A minibinder for a polymerase beta nucleotidyltransferase domain

The surface this binder covers is a patchwork of arginine-bearing helices, short strands and loops, offering charges, exposed backbone and nonpolar side chains. It belongs to a polymerase beta nucleotidyltransferase domain-containing protein from Acidimicrobiia. Nothing here comes from experiment: structures and binding outcomes alike are computed.

The target sequence: MSAGYAVIDGKAAYDGRTLAEWLPDILDELVAAADPQRIVLFGSVARADDGPDSDIDMMVVLSHLDYARRRELTSHLRSSLSSPAPIQLFLTDDRECRRRRDVVGSMHYNPLREGRLVHERARRVADQLPPPDAPVLEPGRRPMLLSVLRGR

The starting binder, 69 residues long: MKPKIKSEEDLNRYESYQENLERIENKIISLSEYMIKQGFADSPHFQRRLRDAIDAFDKLKDEYMKEFF

In silico complex, binder last:
Amino acid sequence: MSAGYAVIDGKAAYDGRTLAEWLPDILDELVAAADPQRIVLFGSVARADDGPDSDIDMMVVLSHLDYARRRELTSHLRSSLSSPAPIQLFLTDDRECRRRRDVVGSMHYNPLREGRLVHERARRVADQLPPPDAPVLEPGRRPMLLSVLRGR
Amino acid sequence: MKPKIKSEEDLNRYESYQENLERIENKIISLSEYMIKQGFADSPHFQRRLRDAIDAFDKLKDEYMKEFF
């Protein structure tokens, strides 16, 4: 049952698990290996219309990526994953996402429009509001406590 | 050999071709490695997927070379 490649209800399965069933373990390994800022799942698995030929497509967004080494680092990261499922990784960073998100045909275009955010590093405390029993805010400067003083 | 890039739009297309060619190349490598590891060299399913990926790579590479070189 769990050996090799099979098709279950029209979906590719590797070692008895569909691509979607592999995803949690793959995400755990990616986070452990690269500590990415976020991971965006895209393509057929994200749409839940994956078939016998499908891959798992993921955009791995780092805080900073030395783009001269992107291919090398992608290969190393891919080789560190234990899943037998076919995984396509696209390593990038926030700068390139901003620069290329509107370039039709780029690897950034579709994931940033129709992809699913499947991992995000914890948000900064400044974006969280205090519990409802927080002190009443001073009327002067707008409720900086509400924003946690976006100290940025 | 230096690519023919005359504008920001050309540069964006050039980079997009490089990214997409890399993606297909990685797919070819992954399929080949899995077929070897599992002993699926004779599998019609995996042979077809590999041929399709190679054909897609060759087609995109030809377009890339014609446009920029």

The binder meets the target through two helices. Each variant is made from the best design so far, the incumbent, and compared with it. Substitutions are always in the binder, and target residues are identified as such.

If the starting design acquires N12D, E15D, S16R and K27P, which way does binding move? Prediction: sharply downward. No reliable pose emerges. These first-helix positions originally touch target V103, R99, R100 and D55. Plausibly, aspartate shortens the reach to the arginines, R16 repels them, and proline disrupts the helix.

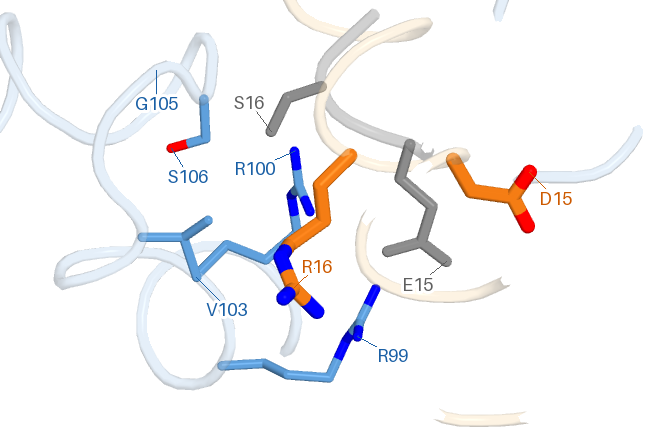
E15D and S16R are overlaid on the earlier pose near target R99 and R100, with old side chains gray, new ones orange and target residues blue. Here and below, any dashes link polar atoms that lie close in one sampled model; only those that persist from model to model count as bonds in the text.

Is the variant with N12P, E19D, E22D and R23E an improvement? Prediction: no, a large step backward. The binder sits differently, and all four positions lose steady contact. Salt bridges from E19, E22 and R23 to target R100, R70, R71 and D57 vanish, suggesting that side-chain length and charge matter along this helix.

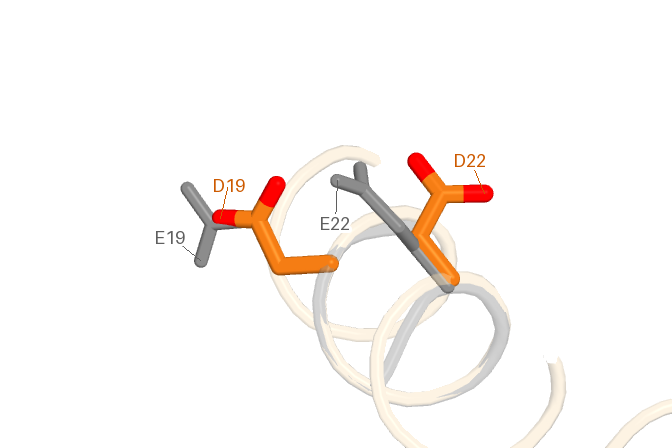
E19D and E22D appear in superposition, with no target residue close enough to draw.

Can we order N12S, E22Q, K27L and R49Q without worrying about losing binding? Prediction: no, binding likely drops steeply. The model finds no convincing placement. Three charges disappear together: E22, which pairs with target R70 and R71, and K27 and R49, which both pair with target D55. Neutral replacements cannot form those bridges.

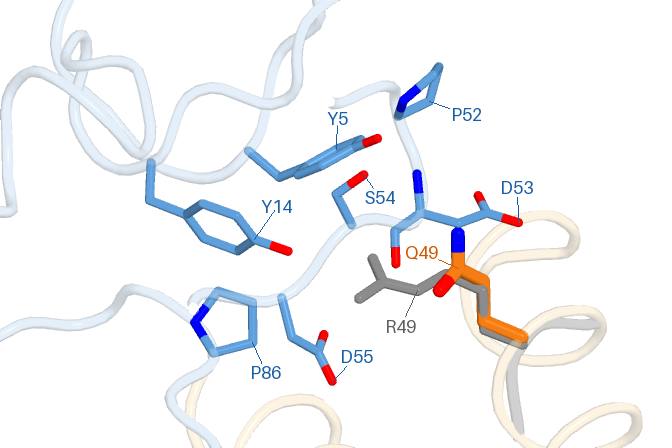
R49Q is overlaid on the earlier pose near target Y14, D53 and D55.

Do E15Q, S16F, E25Y and K27Y strengthen or weaken binding? Prediction: they weaken it greatly. Polar contacts with target R99, R100, R71 and D55 give way to a different pose, with F16 against target R123 to V125 and Y27 against target L117 to E120. The rings find somewhere to rest, but apparently a poorer site.

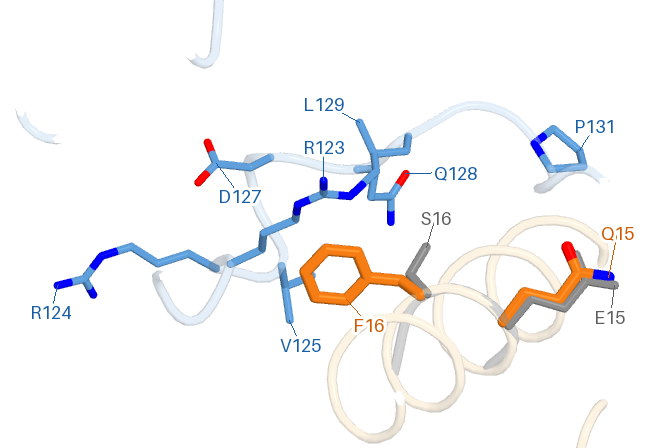
S16F and E15Q appear in superposition near target R123, R124 and V125.

Should we prioritize N12L, N20L, E22Q and H45Y? Prediction: no, binding falls a long way. There is no dependable pose to inspect. Leucine cannot reproduce N20's hydrogen bond to the target G105 backbone, glutamine removes E22's charge, and tyrosine may crowd H45's place beside target Y5 and P52. Any could contribute.

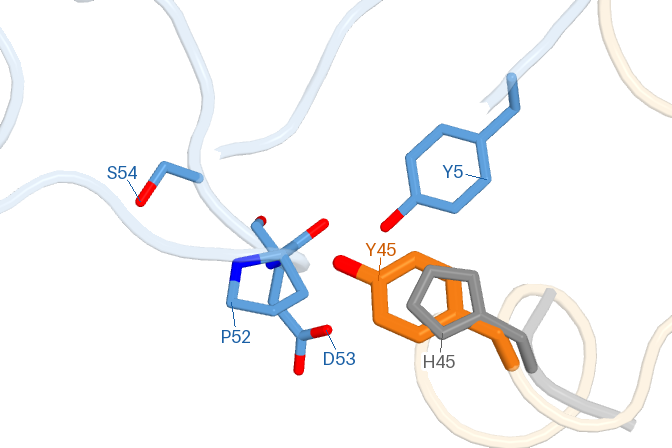
H45Y is overlaid on the earlier pose near target Y5 and P52.

Does I24L strengthen, weaken or preserve binding? Prediction: it strengthens it. Neither side chain at this first-helix position steadily touches the target, although the binder's F40 gains contact with target Y5. The contacts do not really explain the gain; leucine's greater preference for helices is one possibility. I24L joins the incumbent.

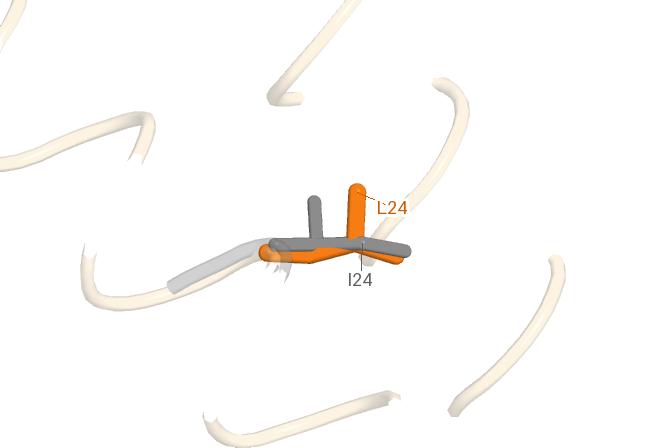
I24L is shown, with no target residue close enough to draw.

Suppose the incumbent acquires S16N, E22M, K27R and R48H: where does binding go? Prediction: downward. N16 keeps the hydrogen bond to target R100 and adds bonds to the backbone of target V104 and S106, while R27 still pairs with target D55. But M22 and H48 give up salt bridges to target R70, R71 and D53, losses that may outweigh the additions.

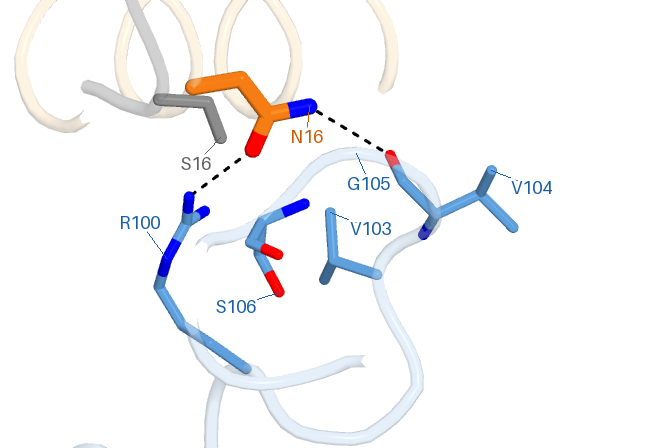
S16N is shown beside target R100, V104, G105 and S106.

Would S16N, K37R, Q38F and F40R improve on the incumbent? Prediction: yes, an improvement. N16 again bonds to target R100, V104 and S106. Positions 37 and 38, previously without steady contact, now engage: R37 bonds to the backbone of target S79 and L81, and F38 rests on target P84. In the binder's loop, R40 trades target S2 and Y5 for Y14 and the P84 backbone. Long hydrogen-bond donors seem to suit these exposed loops, though no substitution earns the credit alone. All four carry forward.

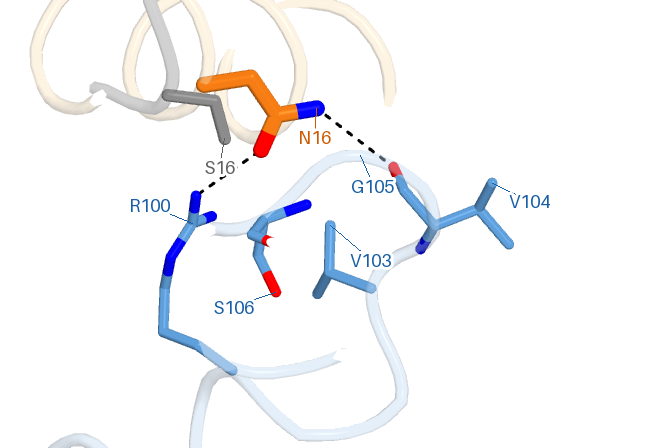
S16N is shown with target R100 and the loop from V103 to S106.

Is it safe for binding to order N12Y, N16T, E19Q and F38L? Prediction: no, binding likely drops sharply. Y12 and L38 still touch target V103 and P84. However, T16 loses asparagine's hydrogen bonds and Q19 loses the salt bridge to target R100. Two links to that arginine go at once, probably costing more than is gained by removing a negative charge near target E96.

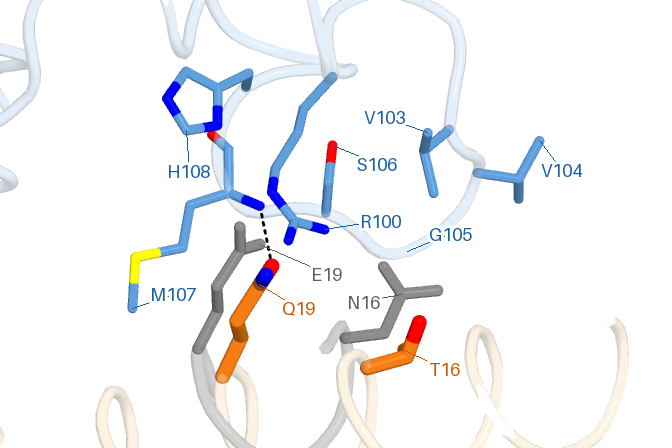
E19Q and N16T are shown near target R100, G105 and M107.

Does E15K make binding stronger or weaker? Prediction: weaker. E15 bridges target R99 and R100, whereas lysine merely lies against R100, placing positive charge beside positive charge. The binder's E33 also loses its hydrogen bond to target S79. This lone substitution is the clearest evidence that position 15 prefers an acid.

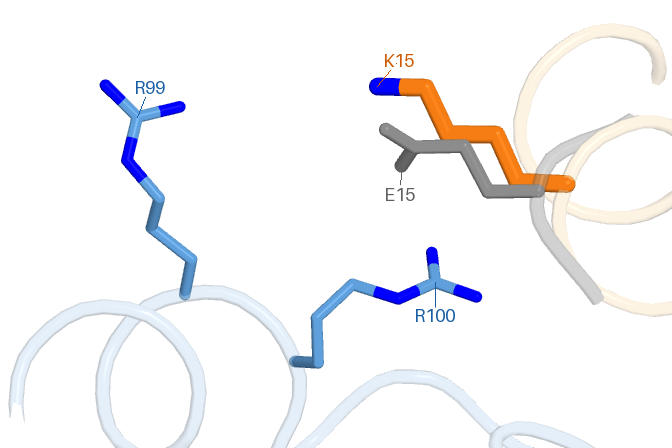
E15K is shown beside target R99 and R100.

Does Y34H deserve priority? Prediction: no particular reason, as binding is about unchanged. Tyrosine lies against target R78 and P86 and bonds to the I87 backbone; the smaller histidine touches target P84 and bonds to its backbone instead. One set of contacts appears to compensate for the other. The incumbent keeps Y34.

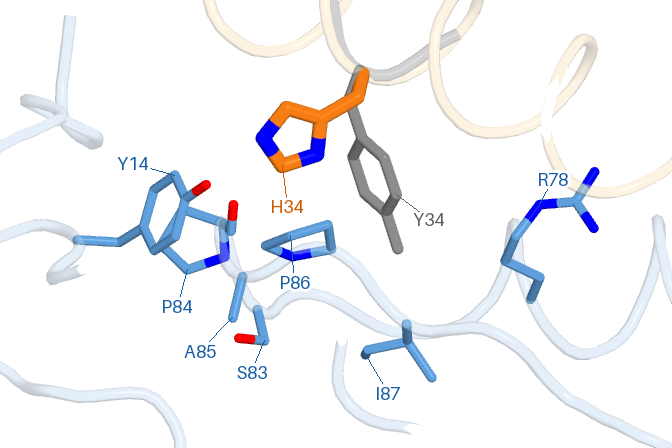
Y34H is shown near target R78, P84, P86 and I87.

What is our best estimate for N20H, R23M, I29D and S30G? Prediction: they strengthen binding. H20 turns a glancing contact into a hydrogen bond to the target G105 backbone and packing against M107. M23 covers target F90 as well as M107, a sensible nonpolar match, and D29 adds a salt bridge to target R71. G30 gives up serine's bond to target Q88, and the binder's E22 loses its bridge to target R70. The gains apparently prevail, and all four enter the incumbent.

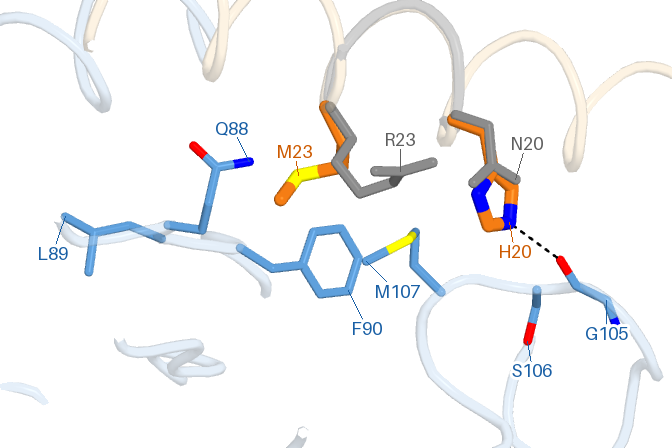
R23M and N20H are shown near target F90, G105 and M107.

With N12W, H20M, F38L and G39N, which direction does binding take? Prediction: downward. W12 still touches target V103, and N39 makes no steady contact. M20 loses histidine's hold on target G105 and M107, while L38 keeps target P84 but loses S83. The binder's N16 and R37 each shed a backbone bond too, so both loop anchors may loosen.

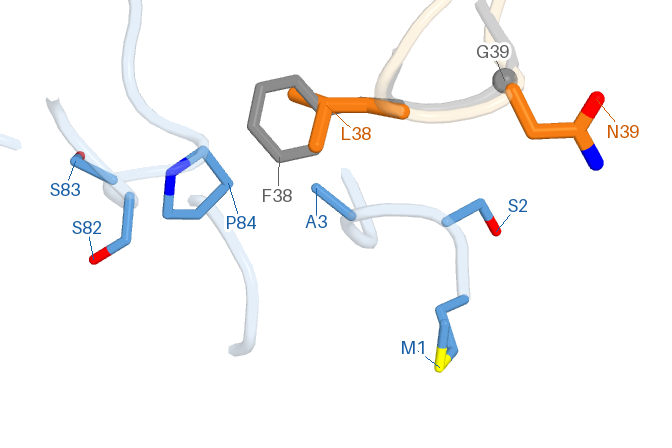
F38L and G39N are shown near target M1, S2, S83 and P84.

Is E25D an improvement? Prediction: no, roughly equal. The shorter acid still lies against target R71 and forms the salt bridge. The binder's N26 and D29 pick up hydrogen bonds to target R71 and S75 without evident benefit. Either acid seems to reach, and E25 stays.

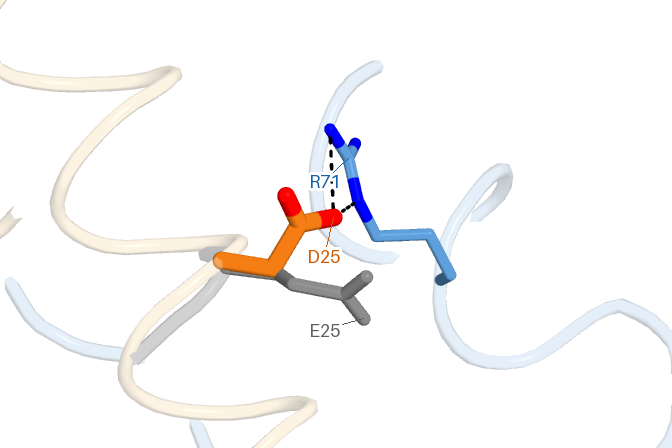
E25D is shown beside target R71.

Can we order H20I, E22W, E25Y and F46A and expect to keep binding? Prediction: no, binding likely drops. I20 only grazes target G105 and M107. W22 reaches target F90 and Y25 stays against R71, but the binder's E19 shifts from target R100 to R70. On the second helix, A46 abandons target Y5 and Y14. The added rings apparently cannot make up for the lost anchors.

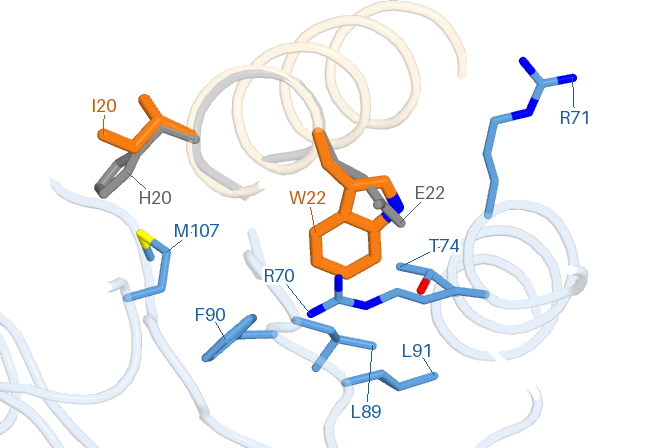
E22W and H20I appear in superposition near target R70, F90 and M107.

Will N12M, H20Y, E25D and F46V strengthen or weaken binding? Prediction: they weaken it greatly. M12 keeps target V103, and D25, harmless alone, keeps target R71. Suspicion therefore falls on Y20, which touches target M107 but loses the G105 bond, and V46, which no longer reaches target Y5 and Y14. Their shares cannot be separated.

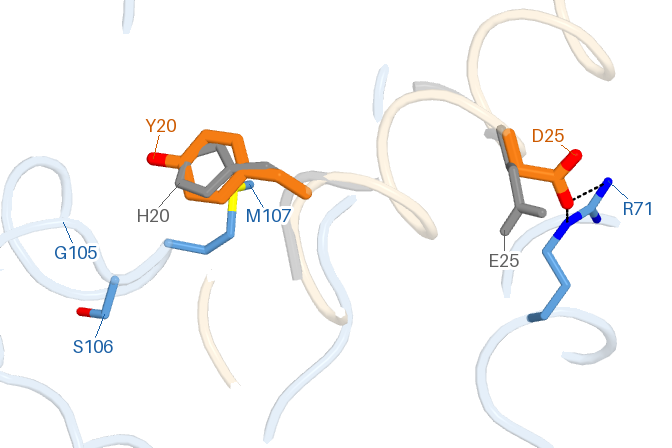
H20Y and E25D are shown near target R71, G105 and M107.

Should E19L, E22A, N26K and Y34F go to the front of the queue? Prediction: no, binding falls steeply. No trustworthy pose results. Leucine cannot replace E19's bonds to target R100 and M107, and alanine removes most of the side chain meeting target R70 and R71. Lysine, replacing N26 against target T74, may be repelled by nearby arginines. Y34F retains the ring that lies on target R78 and P86.

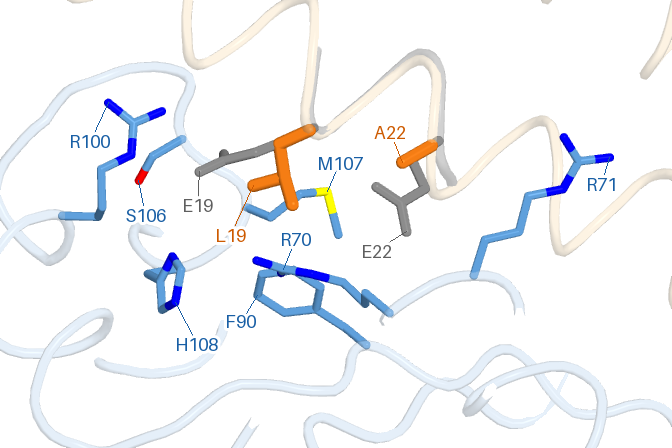
E19L and E22A are overlaid on the earlier pose near target R70, R71, R100 and M107.

Does E25Y raise, lower or preserve binding? Prediction: it roughly preserves it. Tyrosine loses the salt bridge but still lies against target R71. The binder's E22 takes up pairing with that arginine, and D29 switches to target R78. Neighboring acids seem able to cover for position 25. The incumbent is unchanged.

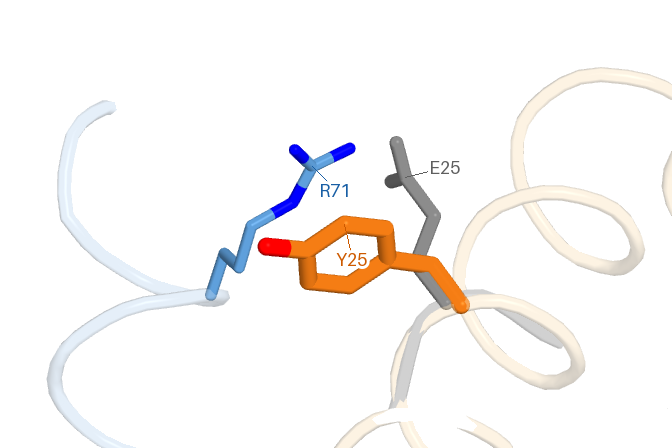
E25Y is shown beside target R71.

The best design overall carries S16N, N20H, R23M, I24L, I29D, S30G, K37R, Q38F and F40R. It is predicted to bind far better than the start, with a confidently modelled interface.

Its sequence: MKPKIKSEEDLNRYENYQEHLEMLENKIDGLSEYMIRFGRADSPHFQRRLRDAIDAFDKLKDEYMKEFF

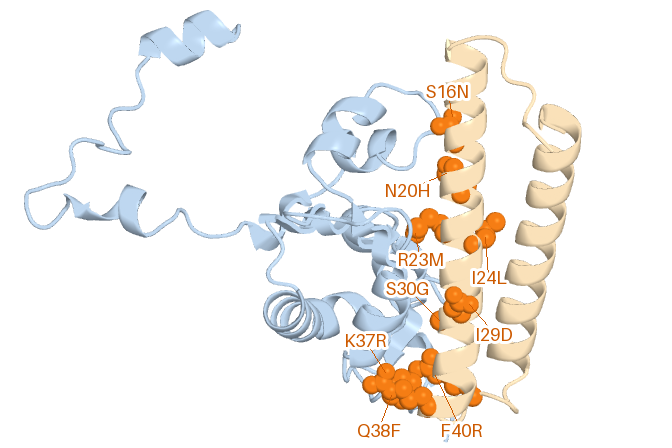
The whole final complex shows the target in pale blue and the binder in pale orange, with side chains changed from the start as orange spheres.

What does this target want? The predictions favor a first helix that presents acids to its arginines: E15 and E19 for target R99 and R100, and E22, D29 and E33 along target R70, R71 and R78. They favor hydrogen bonds to exposed loop backbone from N16, H20, R37 and R40, and nonpolar cover from M23 on target F90 and M107 and F38 on target P84. Leucine is preferred to isoleucine at 24. On the second helix, the favored design keeps H45 and F46 against the target's tyrosines, and R48 and R49 against target D53 and D55.

Position 25 is predicted to tolerate aspartate or tyrosine, and position 34 histidine. The predictions argue against lysine at 15, stripping several salt bridges together, proline in the first helix, replacing H20 with a larger or nonpolar residue, and shrinking F46. Of those warnings, only the first rests on an isolated substitution.